Substitutions in a minibinder directed at a DUF1877 family protein

The starting design was a 63-residue minibinder that laid three strands against its target, a DUF1877 family protein, with a helix touching one edge. Binding was inferred throughout from computed structures, and neither structures nor outcomes were measured.

Target sequence: MQSLDMRRVPADELERGIAVLEDGFSATLQNEVFRRERAAGTLCSLGEDWTRMNVLLTGEDFPDGLASLPVLGGVHVASFNSQVDIMTWLDADRVREAHAYLDGIDFDDCFERRRKQLVYFPDDVSYLSTELRRLLGDMQRFYALAAAAGEAVVKRVYE

Starting binder: MKLFAFPEKQGDGIVVVLVIVIDEETGEVKMAYKEYDYGEDADEDDVDEAVDEALAEVEEELR

The predicted pose of the binder on its target:
Amino acid sequence: MQSLDMRRVPADELERGIAVLEDGFSATLQNEVFRRERAAGTLCSLGEDWTRMNVLLTGEDFPDGLASLPVLGGVHVASFNSQVDIMTWLDADRVREAHAYLDGIDFDDCFERRRKQLVYFPDDVSYLSTELRRLLGDMQRFYALAAAAGEAVVKRVYE
Amino acid sequence: MKLFAFPEKQGDGIVVVLVIVIDEETGEVKMAYKEYDYGEDADEDDVDEAVDEALAEVEEELR
Repeated sequence: MQSLDMRRVPADELERGIAVLEDGFSATLQNEVFRRERAAGTLCSLGEDWTRMNVLLTGEDFPDGLASLPVLGGVHVASFNSQVDIMTWLDADRVREAHAYLDGIDFDDCFERRRKQLVYFPDDVSYLSTELRRLLGDMQRFYALAAAAGEAVVKRVYE
Repeated sequence: MKLFAFPEKQGDGIVVVLVIVIDEETGEVKMAYKEYDYGEDADEDDVDEAVDEALAEVEEELR
């Protein structure tokens, strides 16, 4: 089951190559680094729920516009790490757009529109709603910090 | 074009496949969401079939 993590980095770090970006994620293999970065808002982890977050925000085939940016949208880069399936990045301008999009999200409205795609068992509604709301809040905080700092965001889908 | 498929069993034989489509020249990322119902409990062969079917459908839609 794949997880999605994202990290905010100085905008010029995108120019230093994929190896630098991968090194940042490699440091988070240590649990204390991972927790510290997540608490500081340097890292946002959607865990295995990233596909559900993607449905919450987009939910349509071939969505256009800003809805794809927060989770996996951006510029794809090939990773040399065999545990990484997909790696993408957003430059500072796209980060600001993702932040603005997320700020406009009404969670209850999105969840109700996508309820049939997200919930197959009625008993799961409360749990899923709670977890997805928390993840959206985490993403909103993460992108707000990145946008305020003029930073880029790097994203990784991995096993 | 490069495609990735991420299947997930949802229970009651339903398999959802998220297909990520990447344009290797531009880096643009698009996605599609496919759902298949295999009845009362999808086995690993059903999941593999859902992945193959989702990839084929998305490739056809992109032509």

Binder Phe6, Leu18 and Ile20 covered a hydrophobic patch formed by target Trp50, Leu72 and Ile86. The binder's third strand made backbone hydrogen bonds with target Phe62 and His76, while binder Gln10, Ile14, Val16 and Glu35 gathered around target Tyr120. All substitutions below were in the binder, and each variant was built from and compared with the current lead, initially this design.

Ile14 to Arg, Val16 to Ala and Ile22 to Leu together merited attention because they impaired predicted binding. No reliable pose emerged. Binder Ile14 and Val16 had rested on target Tyr120, and binder Ile22 on target His76. Reduced hydrophobic cover of the tyrosine was a possible cause.

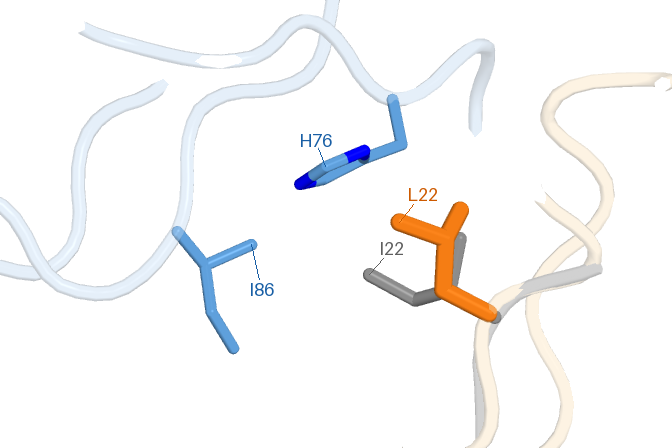
Ile22 to Leu, overlaid on the earlier pose near target His76 and Ile86, with the old side chain gray, the new one orange and target residues blue. In every panel, a dashed line is a polar contact in that particular model; the text follows the consensus of the predictions, so the two can differ.

Leu18 to Tyr improved predicted binding and was carried forward. Leucine had touched target Trp50 and Thr51, whereas tyrosine touched only Thr51. Elsewhere, binder Ile20, Val21 and Val29 gained contact with target Trp50, Phe62 and Leu72, respectively, although contacts with target Met1 and Val157 lapsed. The benefit may have come from this resettling of the strands.

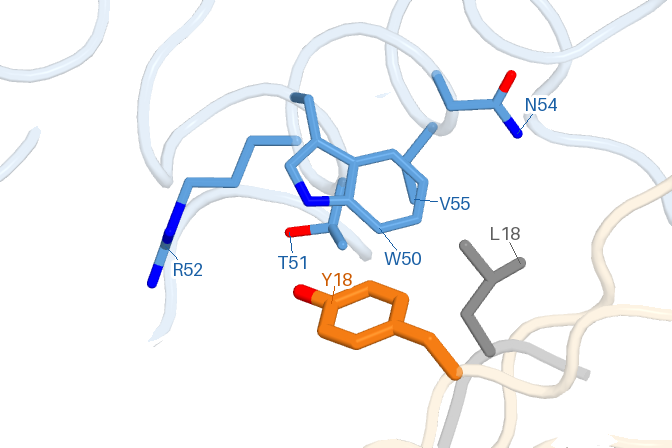
Leu18 to Tyr, with target Trp50, Thr51 and Asn54.

Ile20 to Val seemed to leave predicted affinity intact and was not retained. Valine still reached target Trp50, Leu72 and Ile86, suggesting that a slightly smaller branched hydrophobe served equally well.

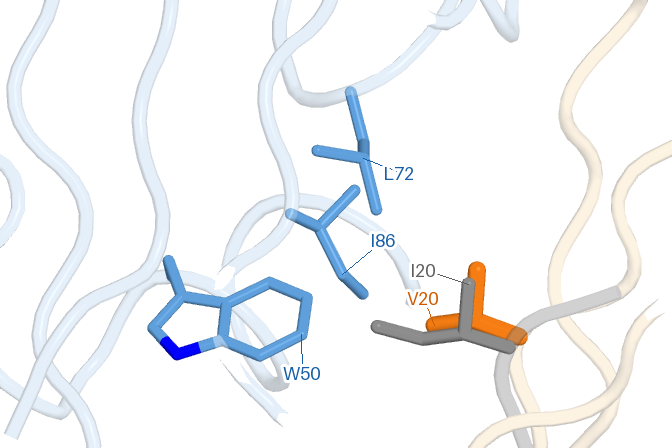
Ile20 to Val, with target Trp50, Leu72 and Ile86.

Glu61 to Ala was of interest because it scarcely moved predicted binding. It removed a negative charge near target Asp61 and left an alanine that only grazed target Phe62. The repulsion had apparently cost little, and the lead stood.

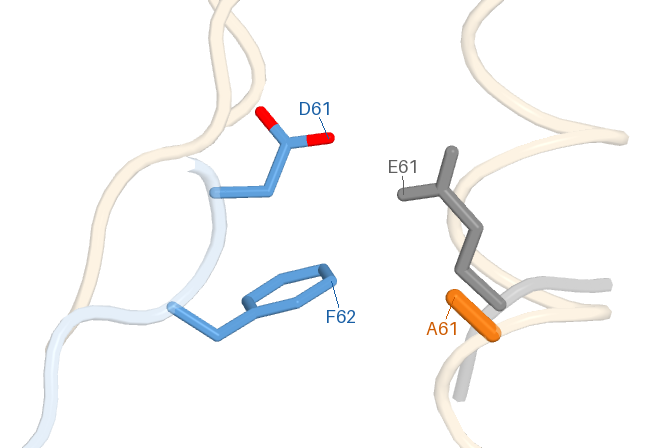
Glu61 to Ala, with target Asp61 and Phe62.

Lys34 to Glu had no appreciable effect on modelled binding and was set aside. The salt bridge to target Asp61 disappeared, as did hydrogen bonds from binder Tyr33 to target Gln117 and binder Glu35 to target Tyr120. These polar links seemed dispensable, perhaps because water could replace them.

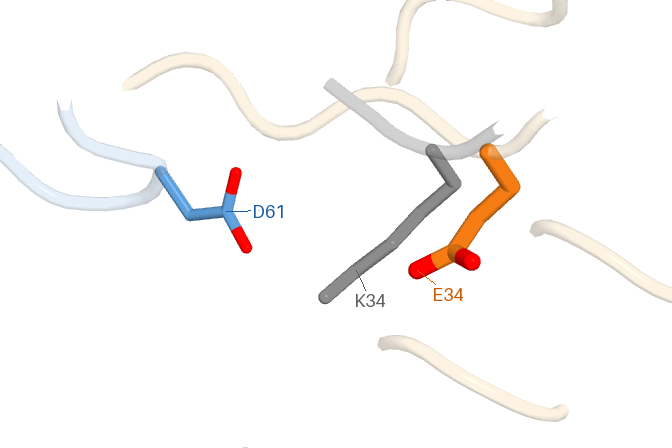
Lys34 to Glu, with target Asp61.

Ile20 to Met, Glu35 to Ile and Glu61 to Trp together appeared to diminish predicted affinity. Methionine kept target Leu72 and Ile86 but lost Trp50, and isoleucine lay against target Tyr120 without the former hydrogen bond. Tryptophan met target Phe62, while binder Tyr33 exchanged its bonds to target Gln117 and Tyr120 for one to Gly59. No single cause could be isolated.

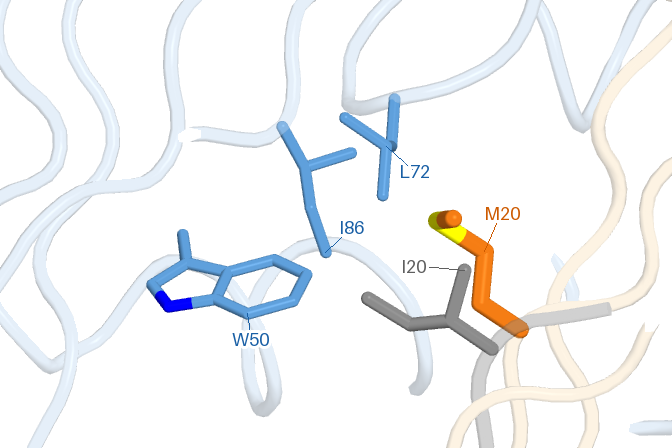
Ile20 to Met, with target Trp50, Leu72 and Ile86.

Phe6 to Met, Glu8 to Arg and Tyr33 to Lys together merited attention because they improved predicted binding, and this variant became the current lead. Methionine reached target Trp50 as well as Gln2, possibly through its flexibility. Arginine gave up a salt bridge with target Arg52 and sat near that like charge, but touched target Met1 and bonded to the backbone of target Glu48. Lysine lost the tyrosine's packing on target Val55 and Gln117, kept its hydrogen bonds to target Gln117 and Tyr120, and added a backbone bond to target Asp61. Credit belonged to the set.

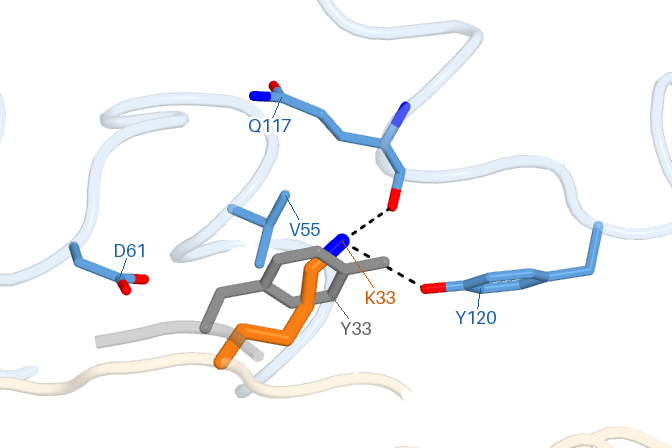
Tyr33 to Lys, with target Val55, Asp61, Gln117 and Tyr120.

Arg8 to Phe, Ala32 to Phe and Glu35 to Phe greatly weakened predicted binding, leaving no dependable pose. Phenylalanine side chains could not reproduce the hydrogen bonds to target Glu48 and Tyr120, and a ring may not have fitted where alanine had lain against target Asp61 and Phe62.

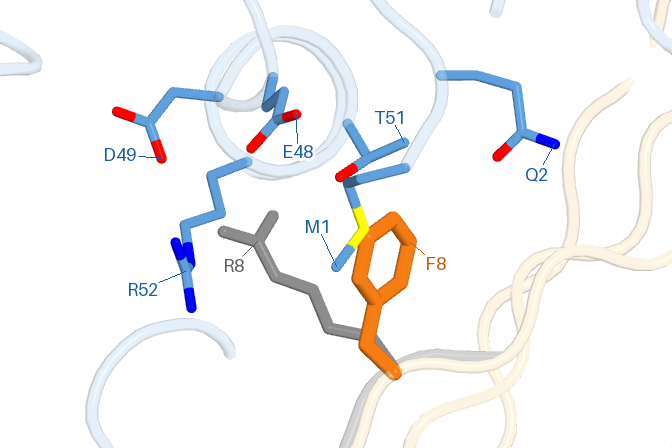
Arg8 to Phe, overlaid on the earlier pose near target Met1, Glu48 and Arg52.

Arg8 to Tyr, Asp12 to Trp and Lys33 to Thr seemed to diminish predicted affinity sharply. Tyrosine kept target Met1 but not the bond to Glu48, and tryptophan merely preserved contact with target Phe121. The short threonine touched target Glu60 and lost the bonds to target Asp61, Gln117 and Tyr120. Binder Met31 also lost its backbone pairing with target Phe62, suggesting a loosened third strand despite a new bond to target Gly74.

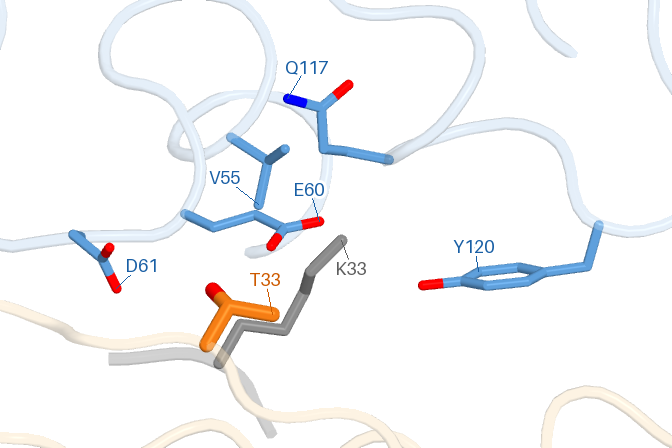
Lys33 to Thr, with target Glu60, Asp61, Gln117 and Tyr120.

Ile20 to Arg was of interest because it severely impaired predicted binding. The complex could not be modelled with confidence. Isoleucine had sat among target Trp50, Leu72 and Ile86, where burying a long, charged side chain was probably costly.

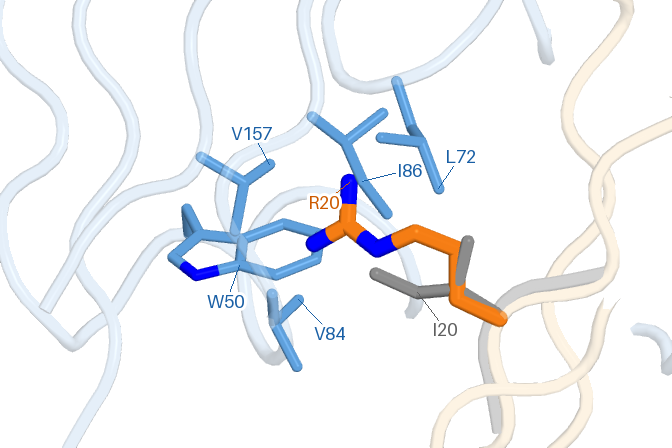
Ile20 to Arg, overlaid on the earlier pose near target Trp50, Leu72 and Ile86.

Val21 to Trp, Thr26 to Leu and Lys33 to Arg weakened modelled binding. Tryptophan stayed on target Phe62, while leucine lost the threonine's faint contact with target Val75. Arginine retained the bonds to target Gln117 and Tyr120 but not Asp61. Binder Phe4 and Ile20 slipped from target Ile86 and Leu72, respectively, so the added bulk may have shifted the strands.

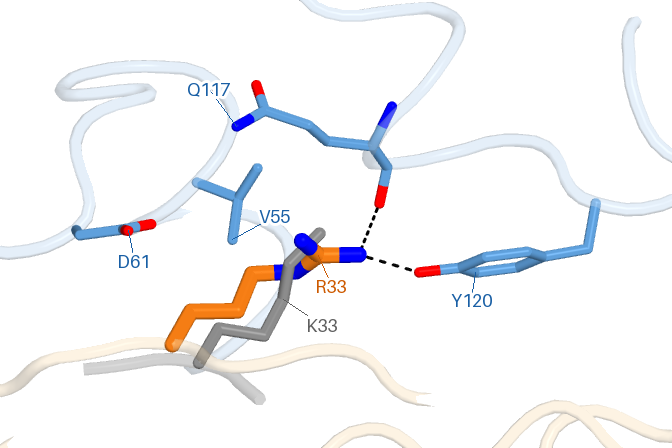
Lys33 to Arg, with target Asp61, Gln117 and Tyr120.

Tyr18 to Ser, Val29 to Leu and Ala32 to Phe appeared to reduce predicted affinity greatly, and no credible pose remained. The original residues had touched target Thr51, the Leu72, His76 and Thr88 cluster, and Asp61 and Phe62, respectively. Both variants carrying binder Phe32 fared this way, consistent with crowding, although that substitution was never tested alone.

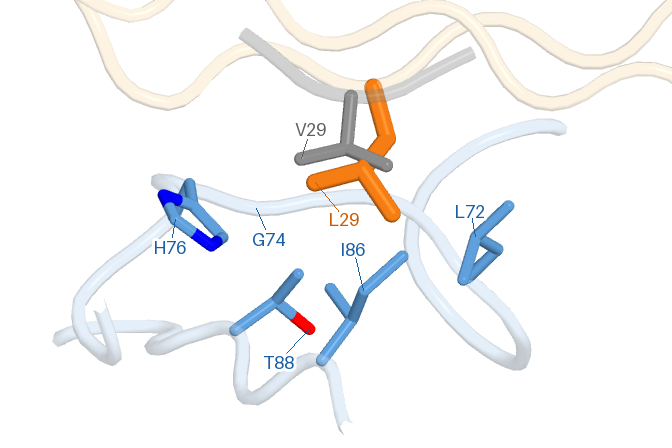
Val29 to Leu, overlaid on the earlier pose near target Leu72, His76 and Thr88.

Met6 to Gln merited attention because it impaired predicted binding. Glutamine hydrogen-bonded to target Gln2 and touched target Met1 but left target Trp50, as did binder Met31. Since glutamine and methionine are similar in size, the result suggested that hydrophobic contact with the tryptophan outweighed a new polar bond.

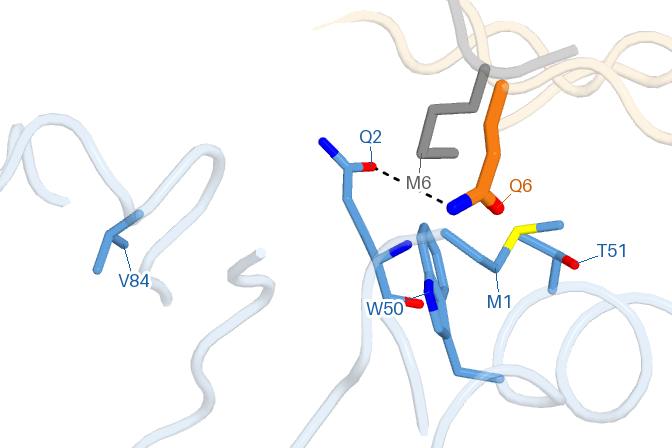
Met6 to Gln, with target Met1, Gln2 and Trp50.

Phe4 to Tyr, Tyr18 to Pro and Ile22 to Lys weakened predicted binding. The binder adopted a different pose. Tyrosine bonded to target Asp85 and Glu159, proline moved from target Thr51 to Asp61 and Phe62, and lysine left target His76 for the backbone of target Ser79, Asn81 and Val84. Proline lacks an amide hydrogen and may have disturbed the middle strand.

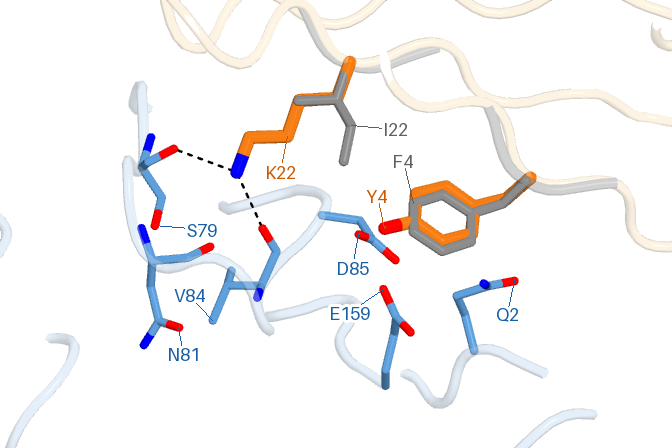
Phe4 to Tyr and Ile22 to Lys, with the old binder overlaid on the new pose near target Ser79, Asn81, Asp85 and Glu159.

Asp12 to Asn, Ile20 to Arg and Glu61 to Leu seemed to diminish predicted affinity sharply, with no trustworthy pose. The first and last changes removed acids near target Phe121 and Asp61, but arginine at the hydrophobic patch had caused a similar loss alone and probably sufficed here.

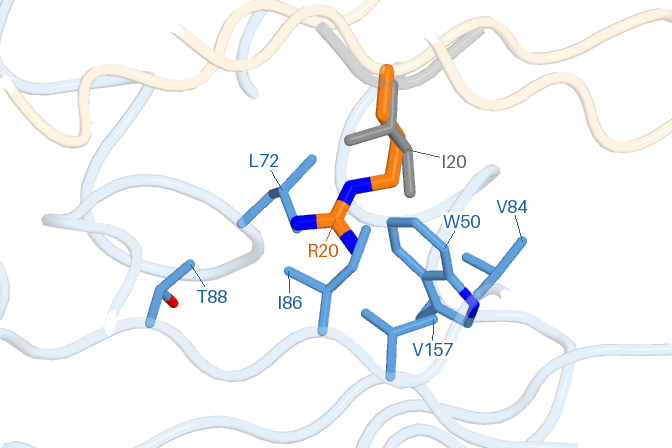
Ile20 to Arg, overlaid on the earlier pose near target Trp50, Leu72, Ile86 and Thr88.

Gln10 to Tyr, Tyr18 to Thr and Gly27 to Ser were of interest because together they impaired modelled binding. Tyrosine lay on target Tyr120 and Phe121 but forfeited a hydrogen bond to target Arg52. Threonine still touched target Thr51, although binder Met31 no longer did, and serine preserved the backbone pairing with target His76. These modest changes did not clearly explain the loss.

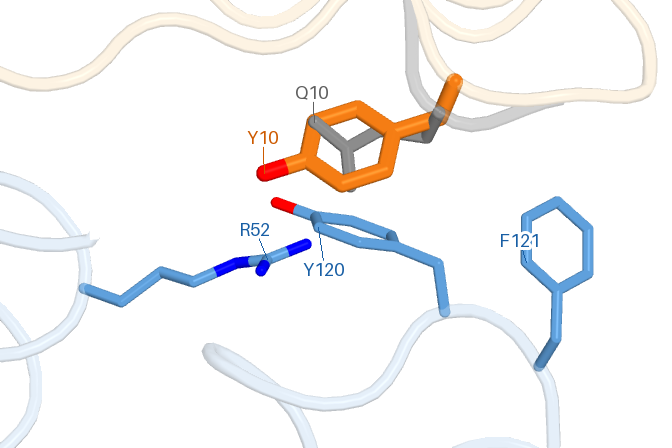
Gln10 to Tyr, with target Arg52, Tyr120 and Phe121.

Gly27 to Lys, Lys30 to Arg and Glu61 to Ala improved predicted binding and were retained. Lysine kept the backbone pairing with target His76 and added packing on target Val75. Arginine stayed on target Phe62 without the former salt bridge to target Asp64, alanine removed the charge near target Asp61, and binder Met31 gained target Leu72. The alanine had been neutral alone in an earlier lead, hinting that the other substitutions or the combination mattered.

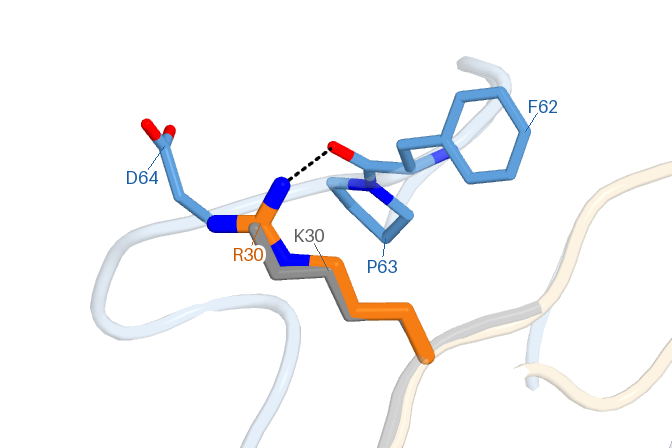
Lys30 to Arg, with target Phe62, Pro63 and Asp64.

This last variant was the best overall, with a confidently modelled interface and far better predicted binding than the starting design. It had acquired Met6, Arg8, Tyr18, Lys27, Arg30, Lys33 and Ala61.

Final binder: MKLFAMPRKQGDGIVVVYVIVIDEETKEVRMAKKEYDYGEDADEDDVDEAVDEALAEVEEALR

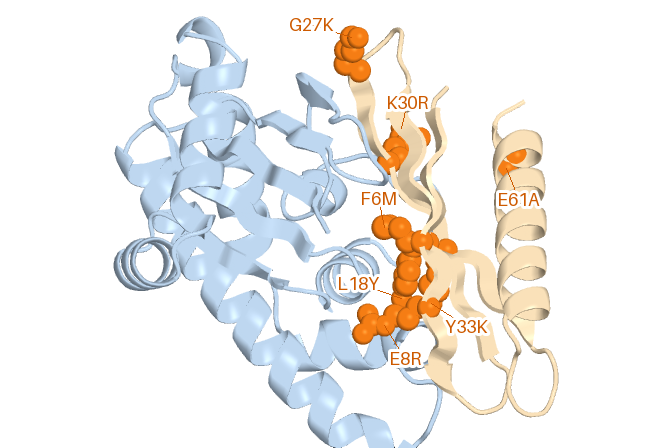
The final complex, with the target pale blue, the binder pale orange and side chains differing from the start shown as orange spheres.

The predictions favored hydrophobic cover of target Trp50, Leu72 and Ile86, with isoleucine or valine at binder position 20, methionine rather than glutamine at 6, and tyrosine nearby at 18. The best design also kept backbone pairing from binder positions 27 and 31 to target His76 and Phe62, and hydrophobes at 14 and 16 against target Tyr120. With less certainty, since they arose in combinations, the predictions favored long basic residues at binder positions 8, 27 and 30, lysine at 33 and a small residue at 32. The salt bridge from binder position 34 appeared optional. Arginine at binder position 20 was the clearest thing to avoid, followed tentatively by aromatic rings at 8 or 32 and proline in the middle strand.